The target was a carrier domain-containing protein from Alteromonadales.

Target sequence: MADFKEVYEEIVELILELKDFEEEDISAGMSFEELSLDSLDFIEMQVSMKKKFQVVIKPEVFESGEISTLSQMCDYVVSLQEEAVA

Starting binder: MTMLEFIDELERIYEKYKNSDDKSFFDDIINLLIKFFSEADEITNDELDAFEVFLREFKDYKNKAPYGNKYLHEAIEVVLEFAQVLRKIEAANQ

The two are predicted to dock like this:
């Protein structure tokens, strides 16, 4: 079961592959808008999280605005793993 | 949407754009991807691996397409290749 740090590190690694950020430019409080993530980037994130952490993230989660930052995303992925185990 | 329905749609989009310079191709693929993932279908690990490879190549060609139609045409061919890989994986799972 992955913790916040493990999820965060995987998501940052993915963002570095998809965008022109340097690792020091990225912080947990940054919004998806500040990271310039588009629909294709979210699809890549959904695929990565399913593959690496076996969690399914639905697009409505992003549409509602309840999850809009990296830290919120990481918290959500961690919580989805805990629900699957429980 | 089932995986087989998704594959059928990939092939239909390929046929629609295979002799075209219309960059709407990228939007049609992105909308199909959004639709497929929003419907929460079951996806095998082999299929997820194929998605990772495809998405990275597709993004690269999409970013290059404003600089030349050859990048659009290569992306169209990659969509067919992706559909063929997925069909092979689906057949192996029968």
């Amino acid at each position: 079961m992955a913790d916040f740090k493990e999820v965060y590190e995987e998501i940052v690694e993915l963002i570095l592959e998809l965008k022109d950020f340097e690792e020091e430019d990225i912080s947990a409080g940054m919004s998806f808008e500040e990271l310039s993530l588009d629909s294709l980037d979210f699809i890549e994130m959904q695929v990565s999280m399913k593959k690496k952490f076996q969690v399914v993230i639905k697009p409505e989660v992003f549409e509602s605005g309840e999850i809009s930052t990296l830290s919120q995303m990481c918290d959500y992925v961690v919580s989805l793993q805990e629900e699957a185990v429980a | 949407m089932t995986m087989l329905e998704f594959i059928d749609e990939l092939e239909r989009i390929y046929e629609k754009y295979k002799n075209s310079d219309d960059k709407s191709f990228f939007d049609d693929i992105i909308n199909l991807l959004i639709k497929f993932f929003s419907e929460a279908d079951e996806i095998t690990n082999d299929e997820l691996d194929a998605f990772e490879v495809f998405l990275r190549e597709f993004k690269d060609y999409k970013n290059k397409a404003p600089y030349g139609n050859k990048y659009l045409h290569e992306a169209i061919e990659v969509v067919l290749e992706f559909a063929q890989v997925l069909r092979k994986i689906e057949a192996a799972n029968q």

All structures and binding outcomes described here were computed, not measured.

## Design 1

S38E/E52K/L55F/K59I replaced binder residues that contacted target Pro59, Lys51, Ile43/Glu44 and Leu18/Leu40/Asp41, respectively. Predicted association deteriorated sharply, and no reliable complex emerged. Removing two salt bridges may have contributed, but no edit was isolated.

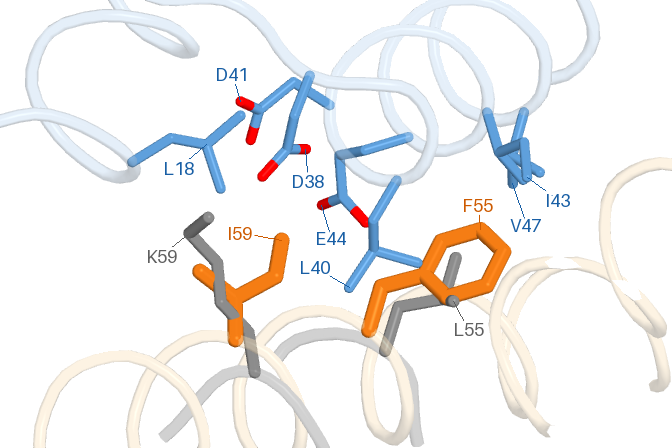
L55F/K59I near target Leu40, Asp41, Ile43 and Glu44, with old side chains gray, new ones orange and target residues blue. Throughout, dashed lines are the polar contacts of just the one model drawn; the text follows the consensus of the predictions, so the two can differ.

## Design 2

L48K replaced a binder leucine resting against target Lys50 and Lys51. The edit severely compromised predicted affinity, leaving no dependable binding mode. It probably exchanged packing along the lysines' hydrocarbon stems for charge repulsion.

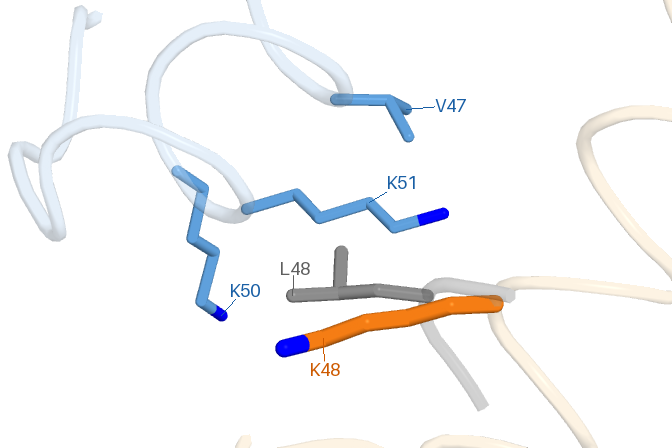
L48K beside target Val47, Lys50 and Lys51.

## Design 3

L48V/R56Y/F58K changed the same leucine, an arginine paired with target Glu17 and Glu44, and a phenylalanine against target Leu40. The binder was predicted to bind worse. Its Val48 kept both lysine contacts and added target Val47, but Tyr56 and Lys58 made no lasting contact, suggesting that the cost lay with those two.

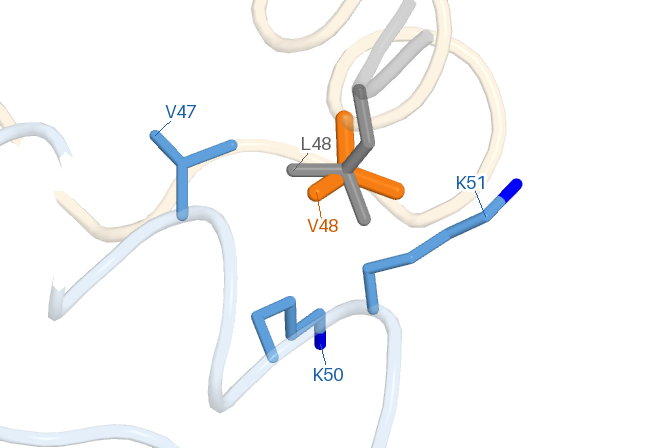
L48V beside target Val47, Lys50 and Lys51.

## Design 4

E52A removed the binder glutamate's salt bridge to target Lys51. Modelled association held, although the alanine only grazed target Val47 and Lys51. The bridge appeared dispensable, perhaps because binder Asp49 also paired with that lysine. The parent sequence was retained.

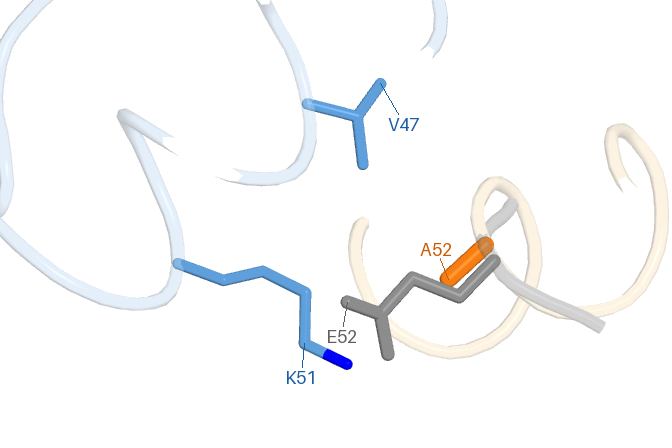
E52A near target Val47 and Lys51.

## Design 5

F37E/E52Y/L55M altered binder Phe37, which lay against target Ile43 and Val47, together with the residues contacting target Lys51 and Ile43/Glu44. Predicted affinity fell steeply, and the binder could not be placed reliably. Putting a charge against a hydrophobic patch was a plausible, unisolated cause.

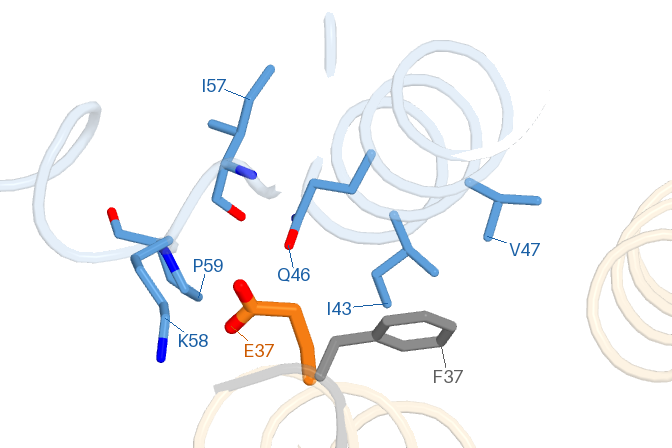
F37E near target Ile43, Val47 and Pro59, with the variant overlaid on the parent's pose.

## Design 6

In I30Q/L33T/S38D/F58L, the original binder residues respectively grazed target Ser39/Ile43 and contacted target Ile43, Pro59 and Leu40. Much weaker binding was predicted. The last three contacts persisted and binder Gln30 reached target Leu40, which binder Lys59 left. Binder Asp38 approached target Glu63, so repulsion and reduced hydrophobic surface may both have mattered.

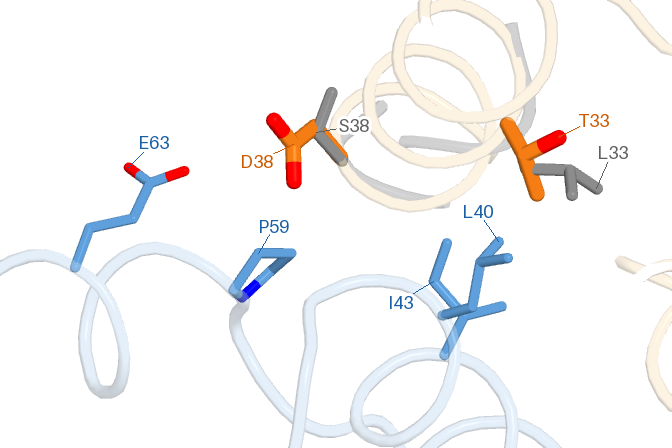
S38D/L33T near target Ile43, Pro59 and Glu63.

## Design 7

K59E reversed the charge of a binder lysine that touched target Leu18 and Leu40, paired with Asp41 and sat near Lys19. Predicted association was essentially unchanged, and the parent sequence stayed. The glutamate kept the target Leu40 contact but neighboured acidic Asp41 and Glu44. The contacts did not explain this tolerance.

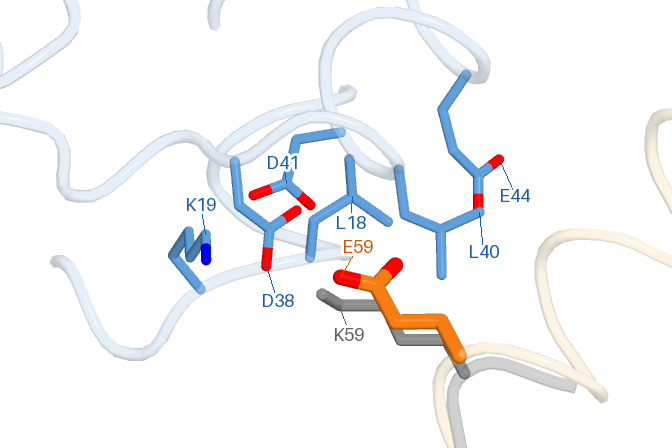
K59E near target Lys19, Leu40, Asp41 and Glu44.

## Design 8

K59R exchanged that same lysine, the partner of target Asp41, for arginine. The edit boosted predicted affinity and entered the parent sequence. Arginine preserved the earlier contacts and added a salt bridge to target Glu44, probably because its broad guanidinium group could span both carboxylates.

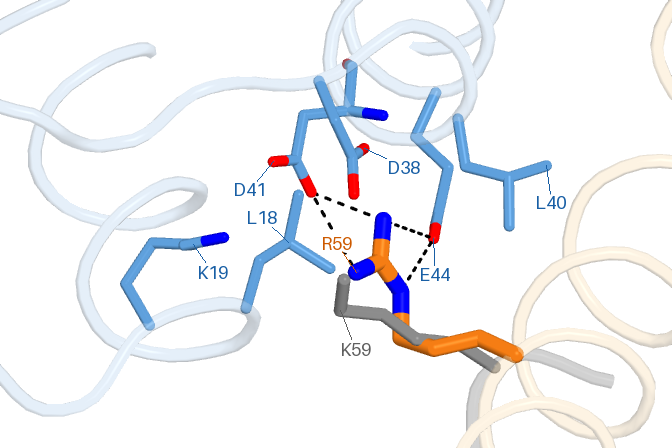
K59R near target Leu18, Leu40, Asp41 and Glu44.

## Design 9

F37M replaced the binder ring lying against target Ile43 and Val47. Binding was predicted to be no different, and the edit was not kept. Methionine contacted target Gln46, Val47 and Pro59, suggesting that a flexible hydrophobic chain could substitute for the ring.

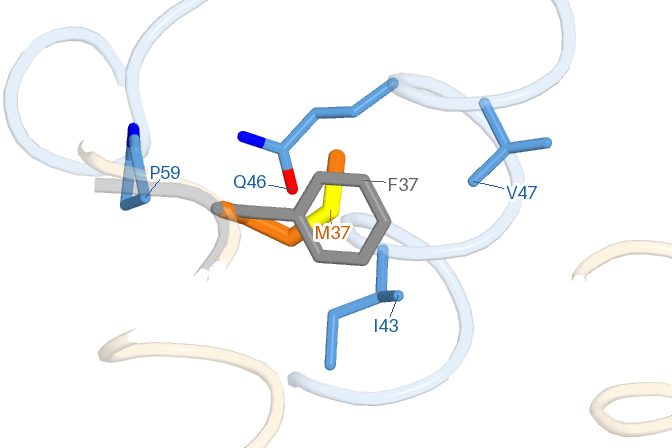
F37M among target Ile43, Gln46, Val47 and Pro59.

## Design 10

E39V/I43G/R56N changed two binder residues that brushed target Lys58 and Lys50, and the arginine engaging target Glu17, Leu18 and Glu44. Modelled association deteriorated. Binder Val39 and Gly43 stayed marginal, while Asn56 had no persistent contact, making the lost salt bridges a likely cause.

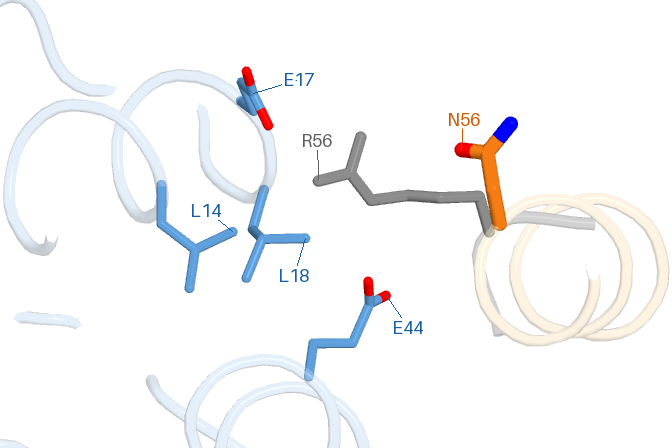
R56N near target Glu17, Leu18 and Glu44.

## Design 11

I7A/I13L/D21N/N45Q changed four binder residues without persistent target contacts. Predicted affinity rose, and all four edits joined the parent sequence. Only binder Gln45 reached the target, lightly touching Lys51, so the contacts offered little explanation for the gain.

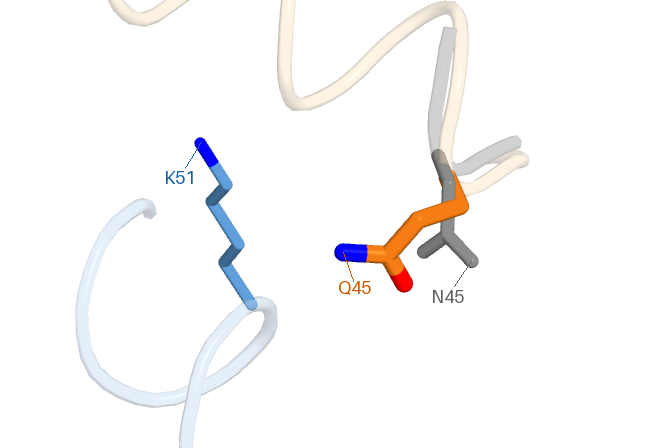
N45Q beside target Lys51.

## Design 12

I34S/F51W/R56N/R59M replaced binder residues against target Ile43/Pro59 and Val47, plus both arginines paired with target Glu17, Asp41 and Glu44. The binder was expected to bind far worse. Its Trp51 and Met59 kept their hydrophobic contacts, but Ser34 and Asn56 only skimmed the target. Losing every salt bridge to the acidic patch probably contributed.

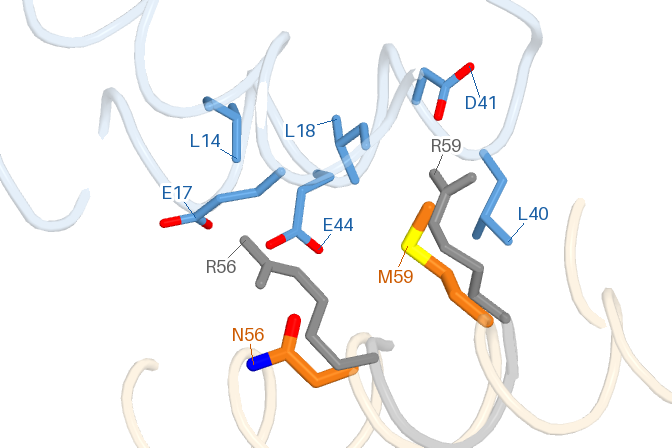
R59M/R56N near target Glu17, Leu18, Asp41 and Glu44.

## Design 13

M3I/A40L/F51M changed a noncontacting binder methionine, a loop alanine with a backbone hydrogen bond to target Lys58, and a phenylalanine against target Val47. Predicted association improved, and the set entered the parent sequence. Binder Leu40 now rested on target Val56, Met51 kept target Val47, and Ile3 remained off the interface. Binder Ile43 gained target Lys50, while binder Phe37 traded target Ile43 for Gln46. Better loop packing may have helped, although no edit was tested alone.

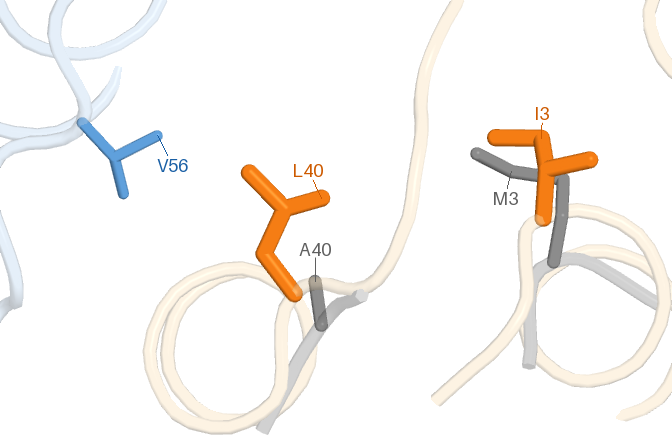
A40L/M3I, with target Val56 drawn.

## Design 14

L40M/Q45F/L48F/R56K altered binder residues contacting target Val56, the Lys51 backbone, Lys50/Lys51 and Glu17/Leu18/Glu44, respectively. The edits greatly compromised predicted affinity. Binder Met40 made only slight contact, Phe45 lost the hydrogen bond, and Phe48 shifted to target Val47/Lys50. Binder Lys56 paired only with target Glu17. These losses probably accumulated.

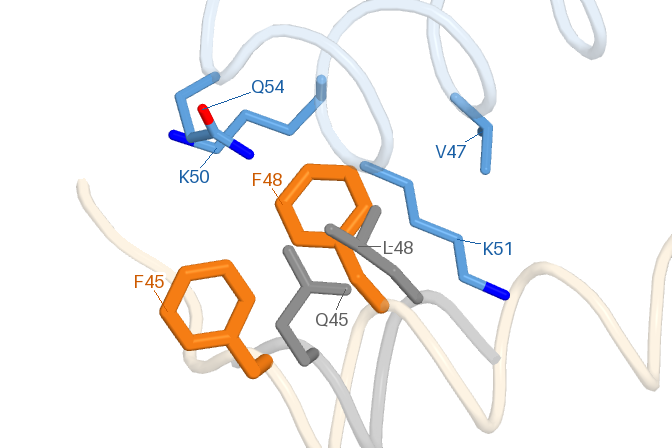
L48F/Q45F near target Val47, Lys50, Lys51 and Gln54.

## Design 15

R59H replaced the binder arginine bridging target Asp41 and Glu44. Weaker binding was predicted. Histidine touched target Leu40 and Asp41 and hydrogen-bonded to Glu44, but lost Leu18 and both salt bridges. Being shorter and mostly neutral, it probably could not reproduce arginine's double pairing.

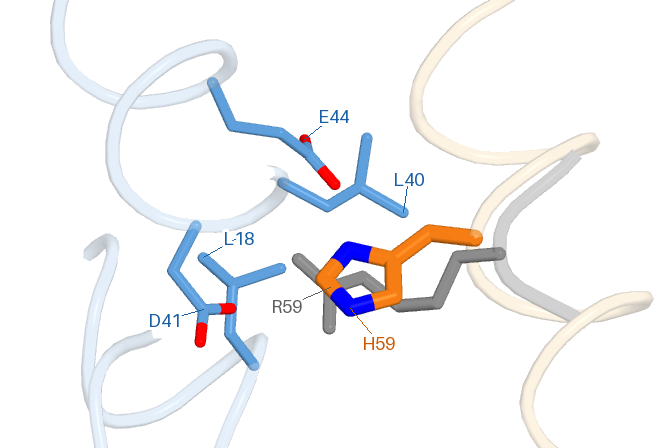
R59H near target Leu18, Leu40, Asp41 and Glu44.

## Design 16

L40Y/Q45D/L48Y/E52D changed the binder leucine on target Val56 and three residues engaging target Lys50 or Lys51. Modelled association deteriorated markedly. Binder Tyr40 contacted target Val56/Lys58, Tyr48 shifted to Val47/Lys50, and Asp45 and Asp52 paired with the two lysines. However, Asp52 approached target Glu44, and binder Ser38 lost its hydrogen bond to target Glu60. Repulsion and altered packing may have outweighed the salt bridges.

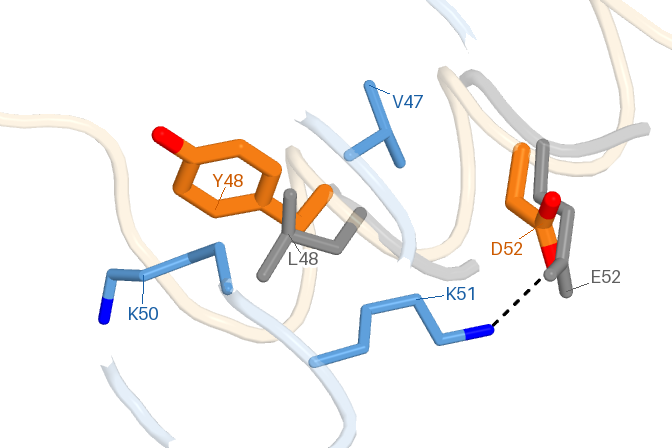
L48Y/E52D near target Val47, Lys50 and Lys51.

## Design 17

I34F/E52Q/R59I replaced a binder isoleucine against target Pro59 and the residues paired with target Lys51 and Asp41/Glu44. Predicted affinity dropped sharply. Binder Phe34 added target Ser39 and Ile43, Gln52 hydrogen-bonded to target Lys51, and Ile59 lay against target Leu40 and Glu44 without salt bridges. Given the effect of R59H alone, losing arginine probably explained part of the decline.

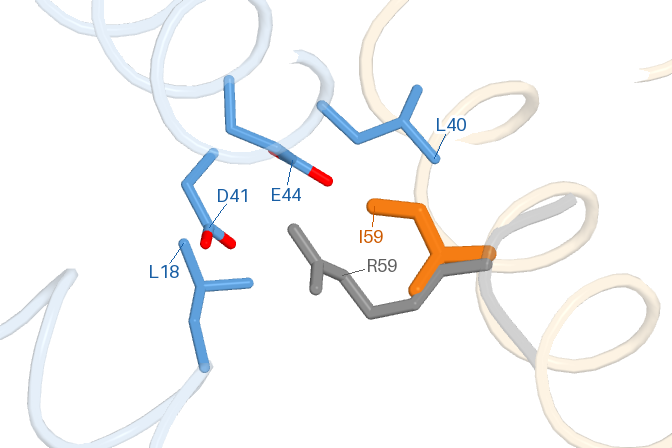
R59I near target Leu18, Leu40, Asp41 and Glu44.

## Resulting binder

Design 13 was best overall, combining K59R, I7A/I13L/D21N/N45Q and M3I/A40L/F51M. It formed a confidently modelled interface and was predicted to bind far better than the starting binder.

Final sequence: MTILEFADELERLYEKYKNSNDKSFFDDIINLLIKFFSELDEITQDELDAMEVFLREFRDYKNKAPYGNKYLHEAIEVVLEFAQVLRKIEAANQ

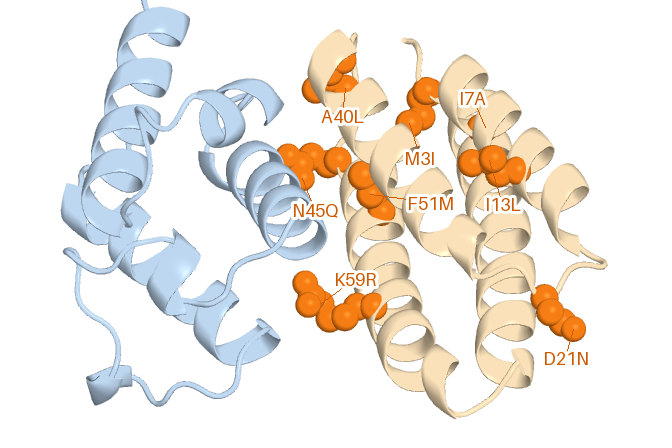
The final complex, with the target pale blue, the binder pale orange and side chains differing from the start as orange spheres.

The predictions favored a hydrophobic center flanked by complementary charges. Binder Leu33, Ile34, Phe37, Met51, Leu55 and Phe58 covered target Leu40, Ile43, Val47 and Pro59, with methionine also tolerated at binder position 37. Target Glu17, Asp41 and Glu44 were best served by arginines at binder positions 56 and 59, although only the latter was tested alone.

Target Lys50 and Lys51 favored an aliphatic residue at binder position 48, with acidic Asp49 nearby and Glu52 dispensable. At the edges, the best design placed binder Leu40 on target Val56, with hydrogen bonds from binder Ser38 to target Glu60 and from binder Gln45 to the target Lys51 backbone.

The predictions argued most directly against lysine at binder position 48 and histidine in place of Arg59. Evidence from combined edits also discouraged replacing binder Arg56, introducing acids at positions 37 or 38, placing aromatic rings at 48, and making the hydrophobic center more polar.